User: The target is a Gp37 family protein from Stappiaceae.

Target sequence: MSVIQSIETQLIARLKRCLPSKFYVAGFPGNPEAFDPAKMRAAALVHYSGARYGEGNGMDLARQSRELRFTIVLYLGDLNGGAAAYPILDTMRQWLQNTALEGATPLKMMSERLTDQAAGQWEWQVDVSCVVASVAAEQSPARPRIPLTRFQEEG

Starting minibinder sequence: GKKYKPKKYAELGSLLLLSLIEYDPDNPKKKPKKVVFVILAPREEKEEIRKQFEELIEKAKKGEIKSLKELKIKVKNGILKRSVSN

In silico complex, binder last:
């Protein structure tokens, strides 16, 4: 299982625990037949939205930090105004912020934004990130600290 | 040969969905397949995707689509998943 898929699965499991049981929570795209917009009042879809790599250790690129970004697309229907979403967003923050997932640094809350609104239906997108190690399959060659023949134990 | 019938179209915010049924009128004993496009796209790209869906729907109704490879949607800044199932 890829590290991306592992973290996505853990994030989905966490969201299922913190959101009301009526929420359909799945990895994007979910089951299209189960995700019927006309029937769905509440949903959270998780997708991997990219990564940013660090510069490495300054010697080579055998190890780099890899910051994975996940977007949670949150659909909220039948609300009495847009402010009714705020407790749900606060609950998500409380359950996700600084959460230790297996194989990564604790989750960082990156952003939340209203991305669509129509006819009693609101869509929010919440970005979170965590960092994993990225390790090259090709290890760095031994550094040439032995340009002279007097270092015999290297030969 | 194979033909395609539009089954369902839906939108929910950034999400667009189109499903079609793939069937073979020359082999009615073969179970139809469901072909589903699910797209998550930014608002500014949705109109272009709608136009592509409308074109596919019209071609399918006219019997002009003969294979899965002719069922194509181009997405620039979003995410596209296509699934095929019995």
């Amino acid at each position: 299982m890829s590290v991306i898929q592992s973290i996505e699965t853990q994030l989905i499991a966490r969201l299922k625990r913190c959101l009301p049981s009526k929420f359909y929570v799945a990895g994007f795209p979910g089951n299209p037949e189960a995700f019927d917009p006309a029937k769905m009042r509440a949903a959270a879809l998780v997708h991997y939205s990219g990564a940013r790599y660090g510069e490495g250790n300054g010697m080579d690129l055998a190890r780099q930090s890899r910051e994975l970004r996940f977007t949670i697309v949150l659909y909220l229907g039948d609300l009495n105004g847009g402010a009714a979403a705020y407790p749900i967003l606060d609950t998500m923050r409380q359950w996700l912020q600084n959460t230790a997932l297996e194989g990564a640094t604790p989750l960082k809350m990156m952003s939340e934004r209203l991305t669509d609104q129509a006819a009693g239906q609101w869509e929010w997108q919440v970005d979170v990130s965590c960092v994993v190690a990225s390790v090259a399959a090709e290890q760095s060659p031994a550094r040439p600290r032995i340009p002279l023949t007097r270092f015999q134990e290297e030969g | 040969g194979k033909k395609y019938k539009p089954k369902k179209y839906a939108e929910l915010g950034s999400l667009l969905l189109l499903s079609l049924i793939e069937y073979d009128p020359d082999n009615p004993k073969k179970k139809p397949k469901k072909v589903v496009f699910v797209i998550l796209a930014p608002r500014e790209e949705k109109e272009e995707i709608r136009k592509q869906f409308e074109e596919l729907i019209e071609k399918a109704k006219k019997g002009e689509i003969k294979s899965l490879k002719e069922l194509k949607i181009k997405v620039k800044n979003g995410i596209l998943k296509r699934s095929v199932s019995n």

Expert: All structures and binding effects discussed here are computed predictions, with none measured in a laboratory.

User: What does L17E+K34E do to the starting binder?

Expert: This variant is a poorer predicted binder. In the parent, binder L17 rests against target P32, and binder K34 forms a salt bridge with target E33. The variant cannot be placed reliably, so its contacts are unknown. Plausibly, one glutamate suits the nonpolar proline ring poorly and the other repels target E33, but their effects cannot be separated.

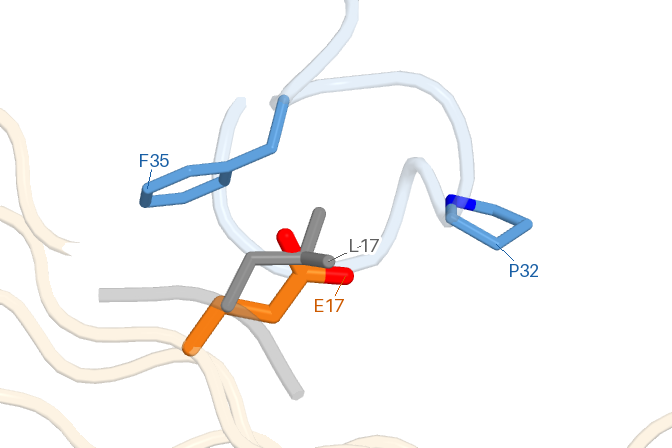
Binder L17E near target P32 and F35, with the old side chain gray, the new one orange and target residues blue. The close-ups each come from a single predicted structure, whose polar contacts are dashed; the text follows the consensus of the predictions, so the two can differ.

User: What about G13A+K34E?

Expert: It is expected to be a much weaker binder. The binder's loop residue G13 only grazes target Y75, D116 and E123, and the variant has no dependable pose. The loop may need glycine's small size or flexibility, although the charge reversal beside target E33 could also contribute.

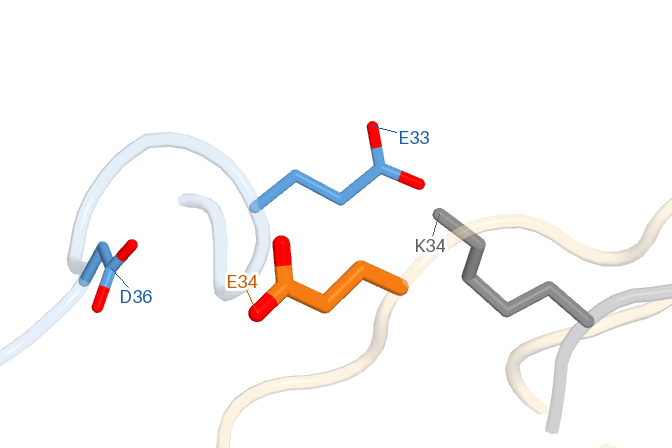
Binder K34E near target E33 and D36, with the variant overlaid on the parent's pose.

User: How does K8G+V38A fare?

Expert: It is expected to bind about as well as the parent, which stays in place. Binder K8 brushes target D36, whereas glycine makes no lasting contact. Binder A38 touches target F28 and P29, as valine does. Elsewhere, binder K7 gains a salt bridge with target E33, and binder K81 a hydrogen bond to the backbone of target F28, with no net predicted benefit.

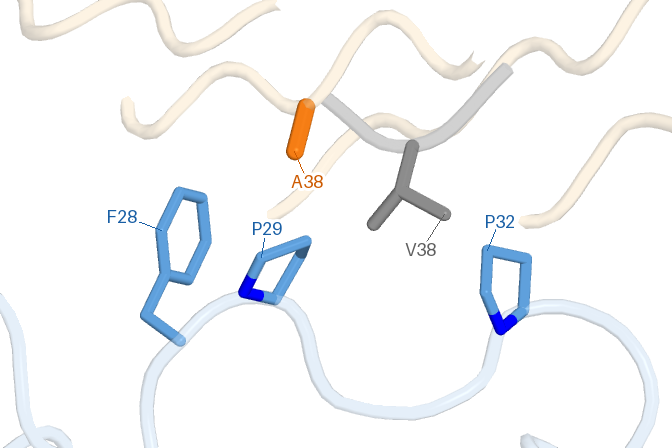
Binder V38A beside target F28, P29 and P32.

User: And L40I?

Expert: The variant is a comparable predicted binder and is not kept. On the binder's third strand, L40 meets target F28, H47 and V73, while isoleucine retains only F28. The position seems to tolerate a differently branched hydrophobic side chain.

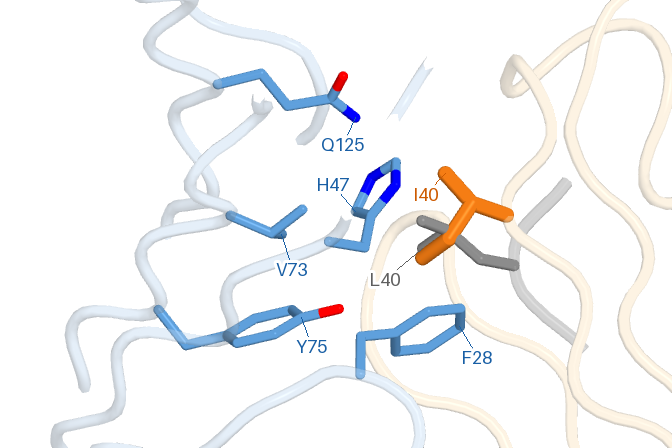
Binder L40I among target F28, H47, V73, Y75 and Q125.

User: What happens with L15W?

Expert: The result is a poorer predicted binder. L15, on the binder's second strand, lies against target F35. No trustworthy arrangement emerges with tryptophan, whose double ring may be too bulky for the space leucine occupies.

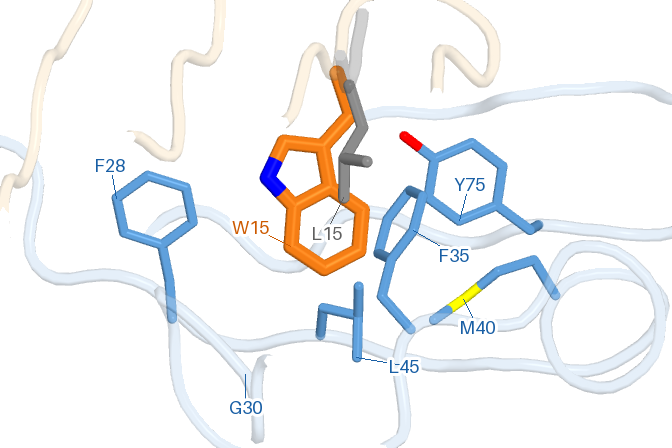
Binder L15W with target F28, F35, M40, L45 and Y75.

User: What is the effect of S14D?

Expert: This variant is expected to be a much weaker binder. Binder S14 hydrogen-bonds to target E123 through both its backbone and its side chain. With aspartate, the pose becomes uncertain. A likely reason is that a hydroxyl able to donate a hydrogen bond gives way to a negative charge facing another negative charge.

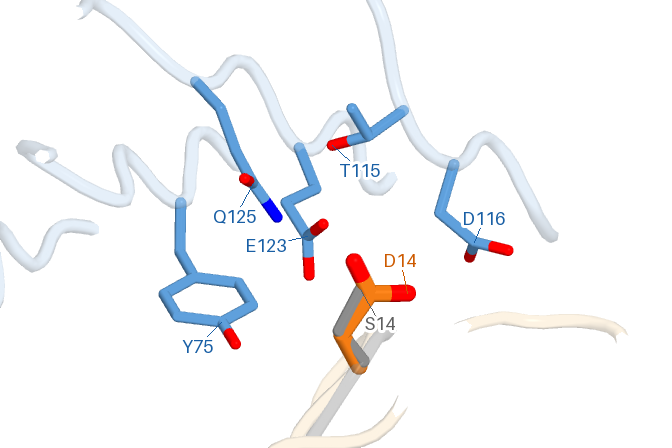
Binder S14D, overlaid on the parent's pose, near target Y75, T115, D116, E123 and Q125.

User: How about L15F+V36E?

Expert: That pair makes a poorer predicted binder. The parent sets L15 against target F35 and V36 against target P32, but the variant's placement is unresolved. Either extra bulk at binder position 15 or a charge beside the target's proline could be responsible.

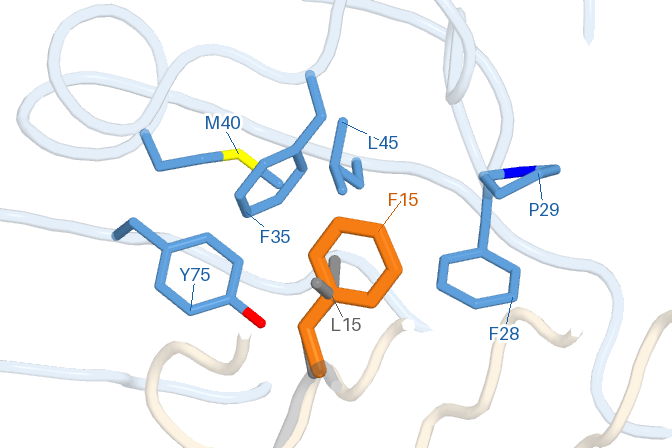
Binder L15F near target F28, P29, F35, M40 and Y75.

User: What does L12T+S14H give?

Expert: It gives a far poorer predicted binder. Binder L12 nestles against target F35, P37 and Y75, and its backbone hydrogen-bonds to that tyrosine. The new contacts cannot be read with confidence. Threonine offers less nonpolar surface, and histidine may not fit where serine bonds to target E123.

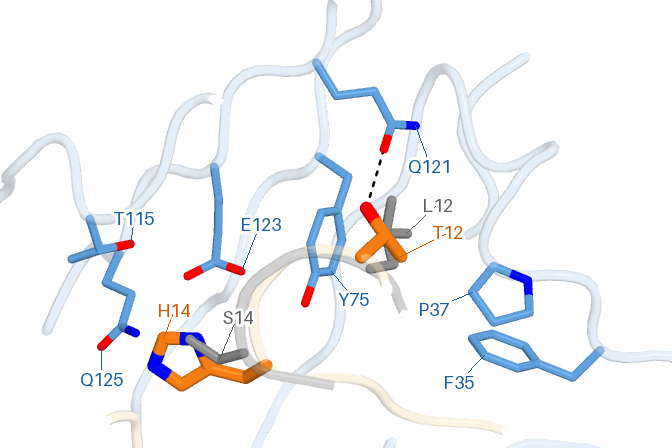
Binder L12T+S14H with target F35, P37, Y75 and E123.

User: And L12V+L17R?

Expert: A weaker binder is expected. The parent's leucines cover target F35, P37, Y75 and P32, while the variant has no reliable binding geometry. Valine may have too little reach, and arginine brings charge to a nonpolar contact, though neither substitution is tested alone.

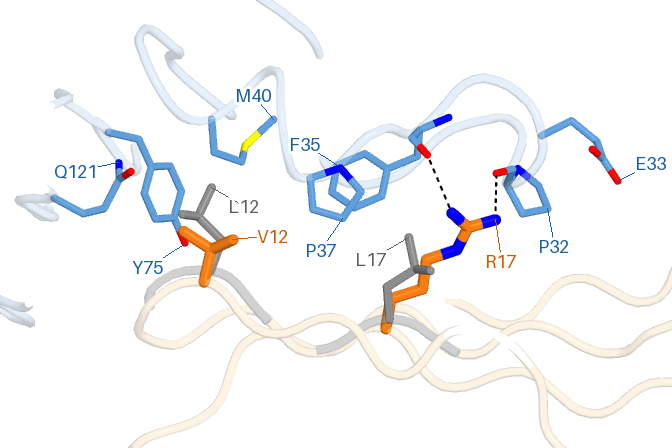
Binder L12V+L17R beside target P32, E33, F35, P37 and Y75.

User: What comes of L12F+L15V?

Expert: It is a poorer predicted binder. Both leucines touch target F35 in the parent, and where their replacements sit is unclear. Because both new residues are hydrophobic, the result suggests that shape matters here as well as nonpolar character.

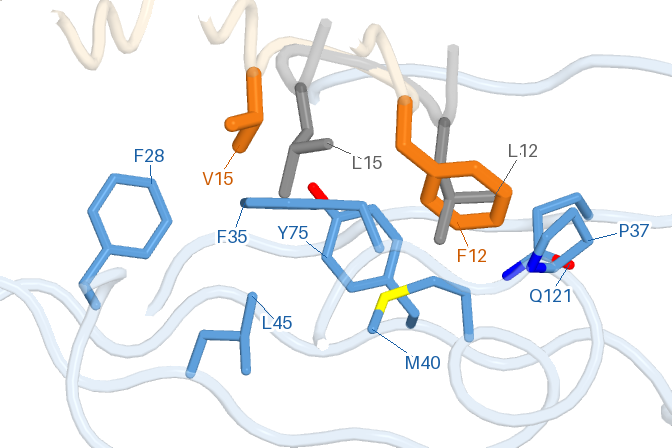
Binder L12F+L15V among target F28, F35, P37, M40 and Y75.

User: What does V38A do on its own?

Expert: This variant is expected to be a stronger binder and becomes the parent. Alanine keeps valine's contacts with target F28 and P29. Binder K7 again gains its salt bridge with target E33, and binder K81 its hydrogen bond to the target F28 backbone. The smaller side chain may let neighboring strands settle closer. Since K8G+V38A shows no gain, K8G apparently cancels the benefit.

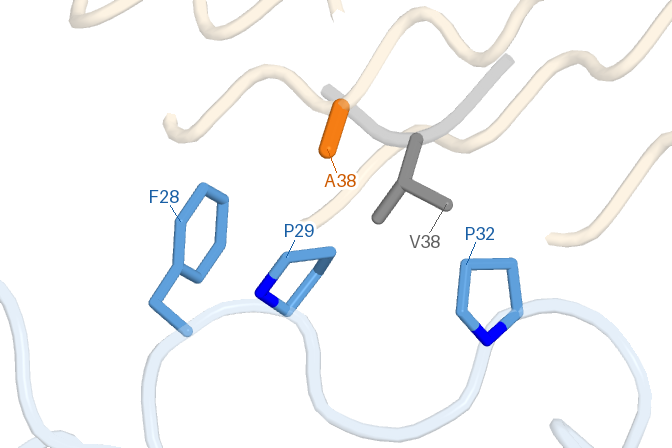
Binder V38A facing target F28, P29 and P32.

User: On that parent, how does K8E+I79V do?

Expert: It is a poorer predicted binder. Binder K8 now hydrogen-bonds to the backbone of target P32 and F35, whereas glutamate finds no stable partner. Binder V79 preserves isoleucine's contact with target H47. Binder K7, A10 and L17 also lose their respective contacts with target E33, P37 and P32. This points tentatively to K8E, as glutamate cannot donate hydrogen bonds to backbone carbonyls, but I79V may contribute.

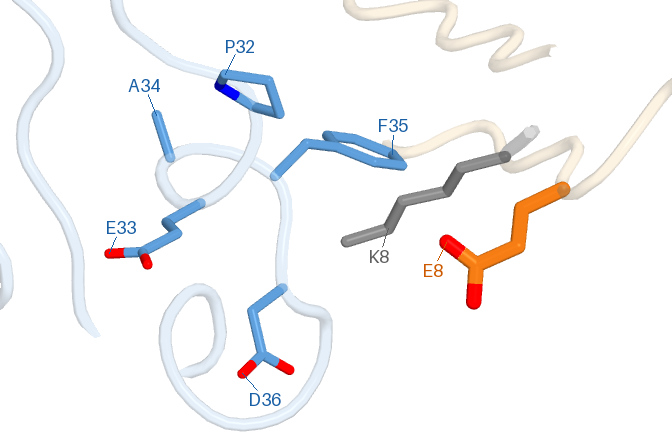
Binder K8E alongside target P32, E33, A34, F35 and D36.

User: What about L17F+K34A?

Expert: The variant is a better predicted binder, and both substitutions carry forward. Where binder L17 meets only target P32, phenylalanine spans P29, P32 and F35. Binder A34 gives up lysine's salt bridge with target E33 and touches target P32. Binder K7 and S19 also reach that proline, and binder L15 reaches target P29. Aromatic rings pack well against prolines, which may explain the gain, although the credit belongs to the pair.

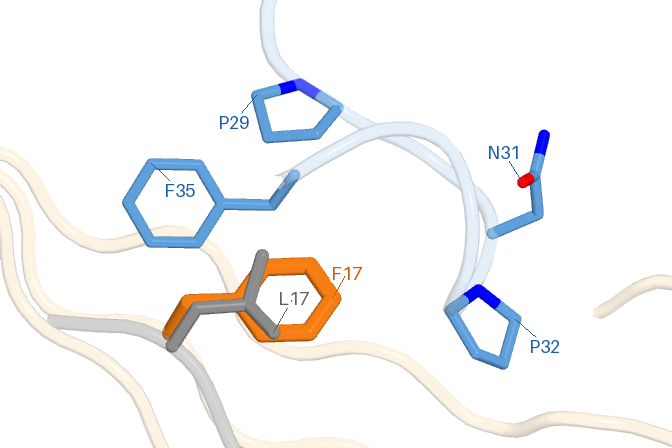
Binder L17F with target P29, N31, P32 and F35.

User: How does G1M+L80Q compare?

Expert: It is expected to be a stronger binder and takes over as the parent. Binder position 1 has no persistent target contact with either residue, and position 80 only skims target H47 before and after. Binder L12 loses its contact with target P37. The contacts do not explain this improvement.

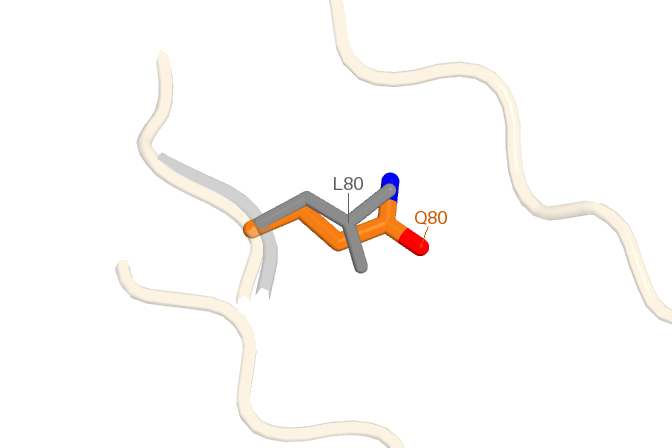
Binder L80Q, with no target residue near enough to be drawn.

User: What follows from F17L+K81N?

Expert: A poorer predicted binder results. Leucine at binder position 17 still touches target P29, P32 and F35, and adds F28. Binder K81 lies along target F28 and H47 and bonds to the F28 backbone, while the shorter asparagine bonds to the backbone of target Y48 instead. Despite gains at target E33 and P37, binder K7 and A34 leave target P32, and binder L15 leaves target P29. Losing the ring, lysine's reach or both may loosen the fit.

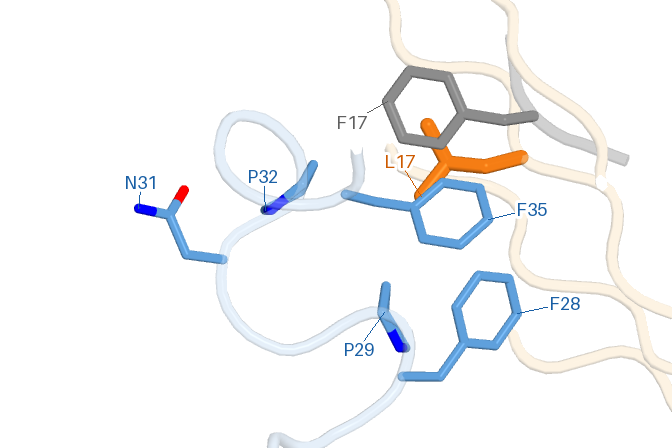
Binder F17L beside target F28, P29, N31, P32 and F35.

User: And L12F+L15I?

Expert: This is a far poorer predicted binder. Binder F12 keeps leucine's contacts with target F35, M40 and Y75 and adds Q121. At binder position 15, isoleucine retains target F28 but trades P29 and F35 for Y75. Binder K7, K8 and A34 lose their hold on target P32, though binder V36 gains contact there. The altered shapes may shift the binder against this target loop.

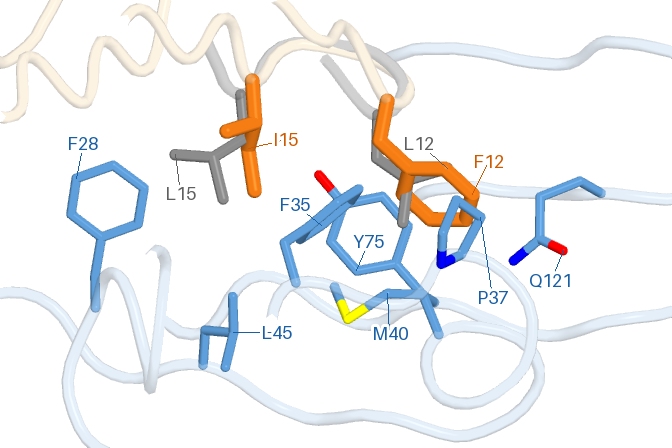
Binder L12F+L15I among target F28, F35, M40, Y75 and Q121.

User: What does S14K+F17Y do?

Expert: It is expected to be a much weaker binder. The parent's S14 bonds to target E123 and its F17 covers target P29, P32 and F35, but the variant has no credible placement. Lysine could in principle pair with glutamate, so serine's size and geometry may matter more than charge. Tyrosine's added hydroxyl could also be at fault.

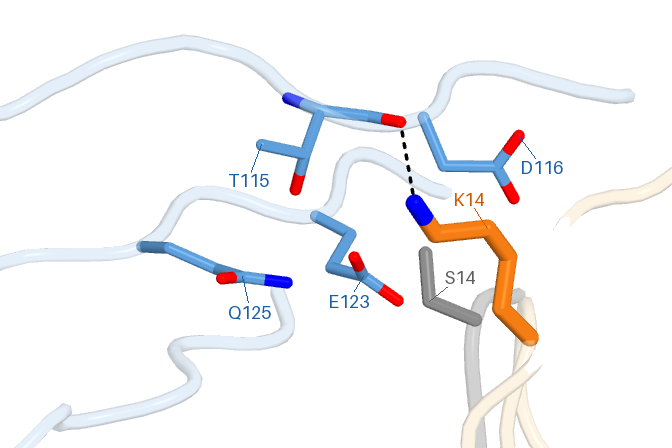
Binder S14K near target T115, D116, E123 and Q125.

User: How does L15S turn out?

Expert: The variant is a far poorer predicted binder. Binder L15 fits against target F28, P29 and F35, whereas serine makes a hydrogen bond to target Y75 instead. Binder F17 and V36 pick up contacts, but binder K7 and F17 lose target P32, and binder A10 loses target F35. The polar bond seemingly cannot replace leucine's hydrophobic packing.

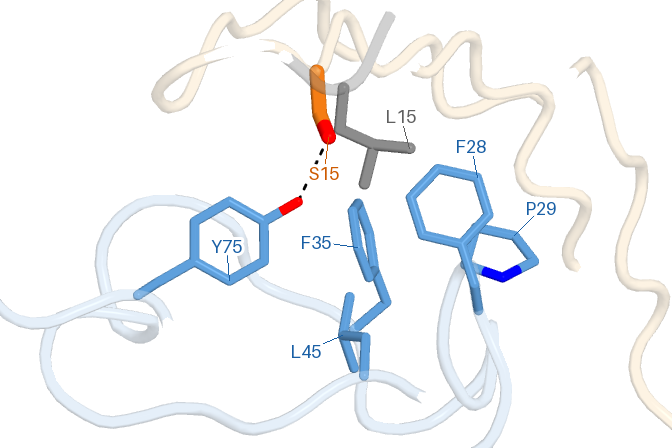
Binder L15S with target F28, P29, F35, L45 and Y75.

User: Which design is best overall?

Expert: The design carrying G1M+L17F+K34A+V38A+L80Q, which is expected to be a much stronger binder than the start and has a confidently predicted interface.

Its sequence: MKKYKPKKYAELGSLLFLSLIEYDPDNPKKKPKAVVFAILAPREEKEEIRKQFEELIEKAKKGEIKSLKELKIKVKNGIQKRSVSN

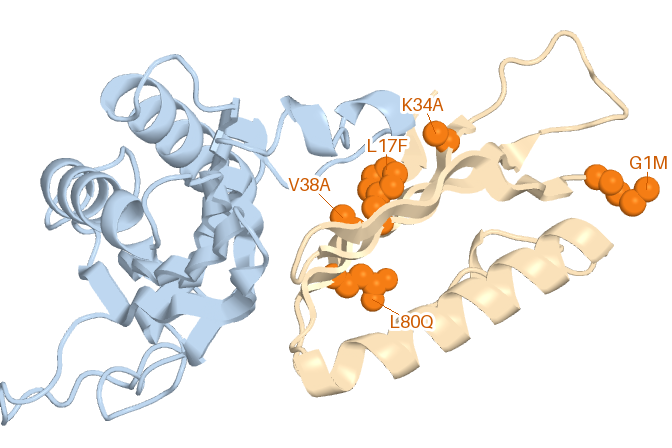
The whole final complex, with the target pale blue, the binder pale orange and side chains that differ from the start as orange spheres.

User: What does this target want from a binder?

Expert: The predictions favor closely fitted nonpolar side chains over the target loop bearing F28, P29, P32 and F35. On the binder, that means leucines at 12 and 15, a small alanine at 38, and phenylalanine at 17 together with alanine at 34. Binder position 40 accepts leucine or isoleucine.

Around that patch, they favor specific hydrogen bonds: binder S14 to target E123, and binder K8 and K81 to the target loop's backbone. In the final model, binder I79 also rests on target H47, S49 and T71, and binder R43 pairs with target D116, though no variant isolates either. Binder M1 and Q80 are favored together for no evident reason.

The clearest things to avoid in the binder are aspartate at 14 and either bulky tryptophan or small, polar serine at 15. Combined substitutions also argue, less directly, against replacing binder K8, L12, G13 or K81, and against placing glutamates near target P32 and E33.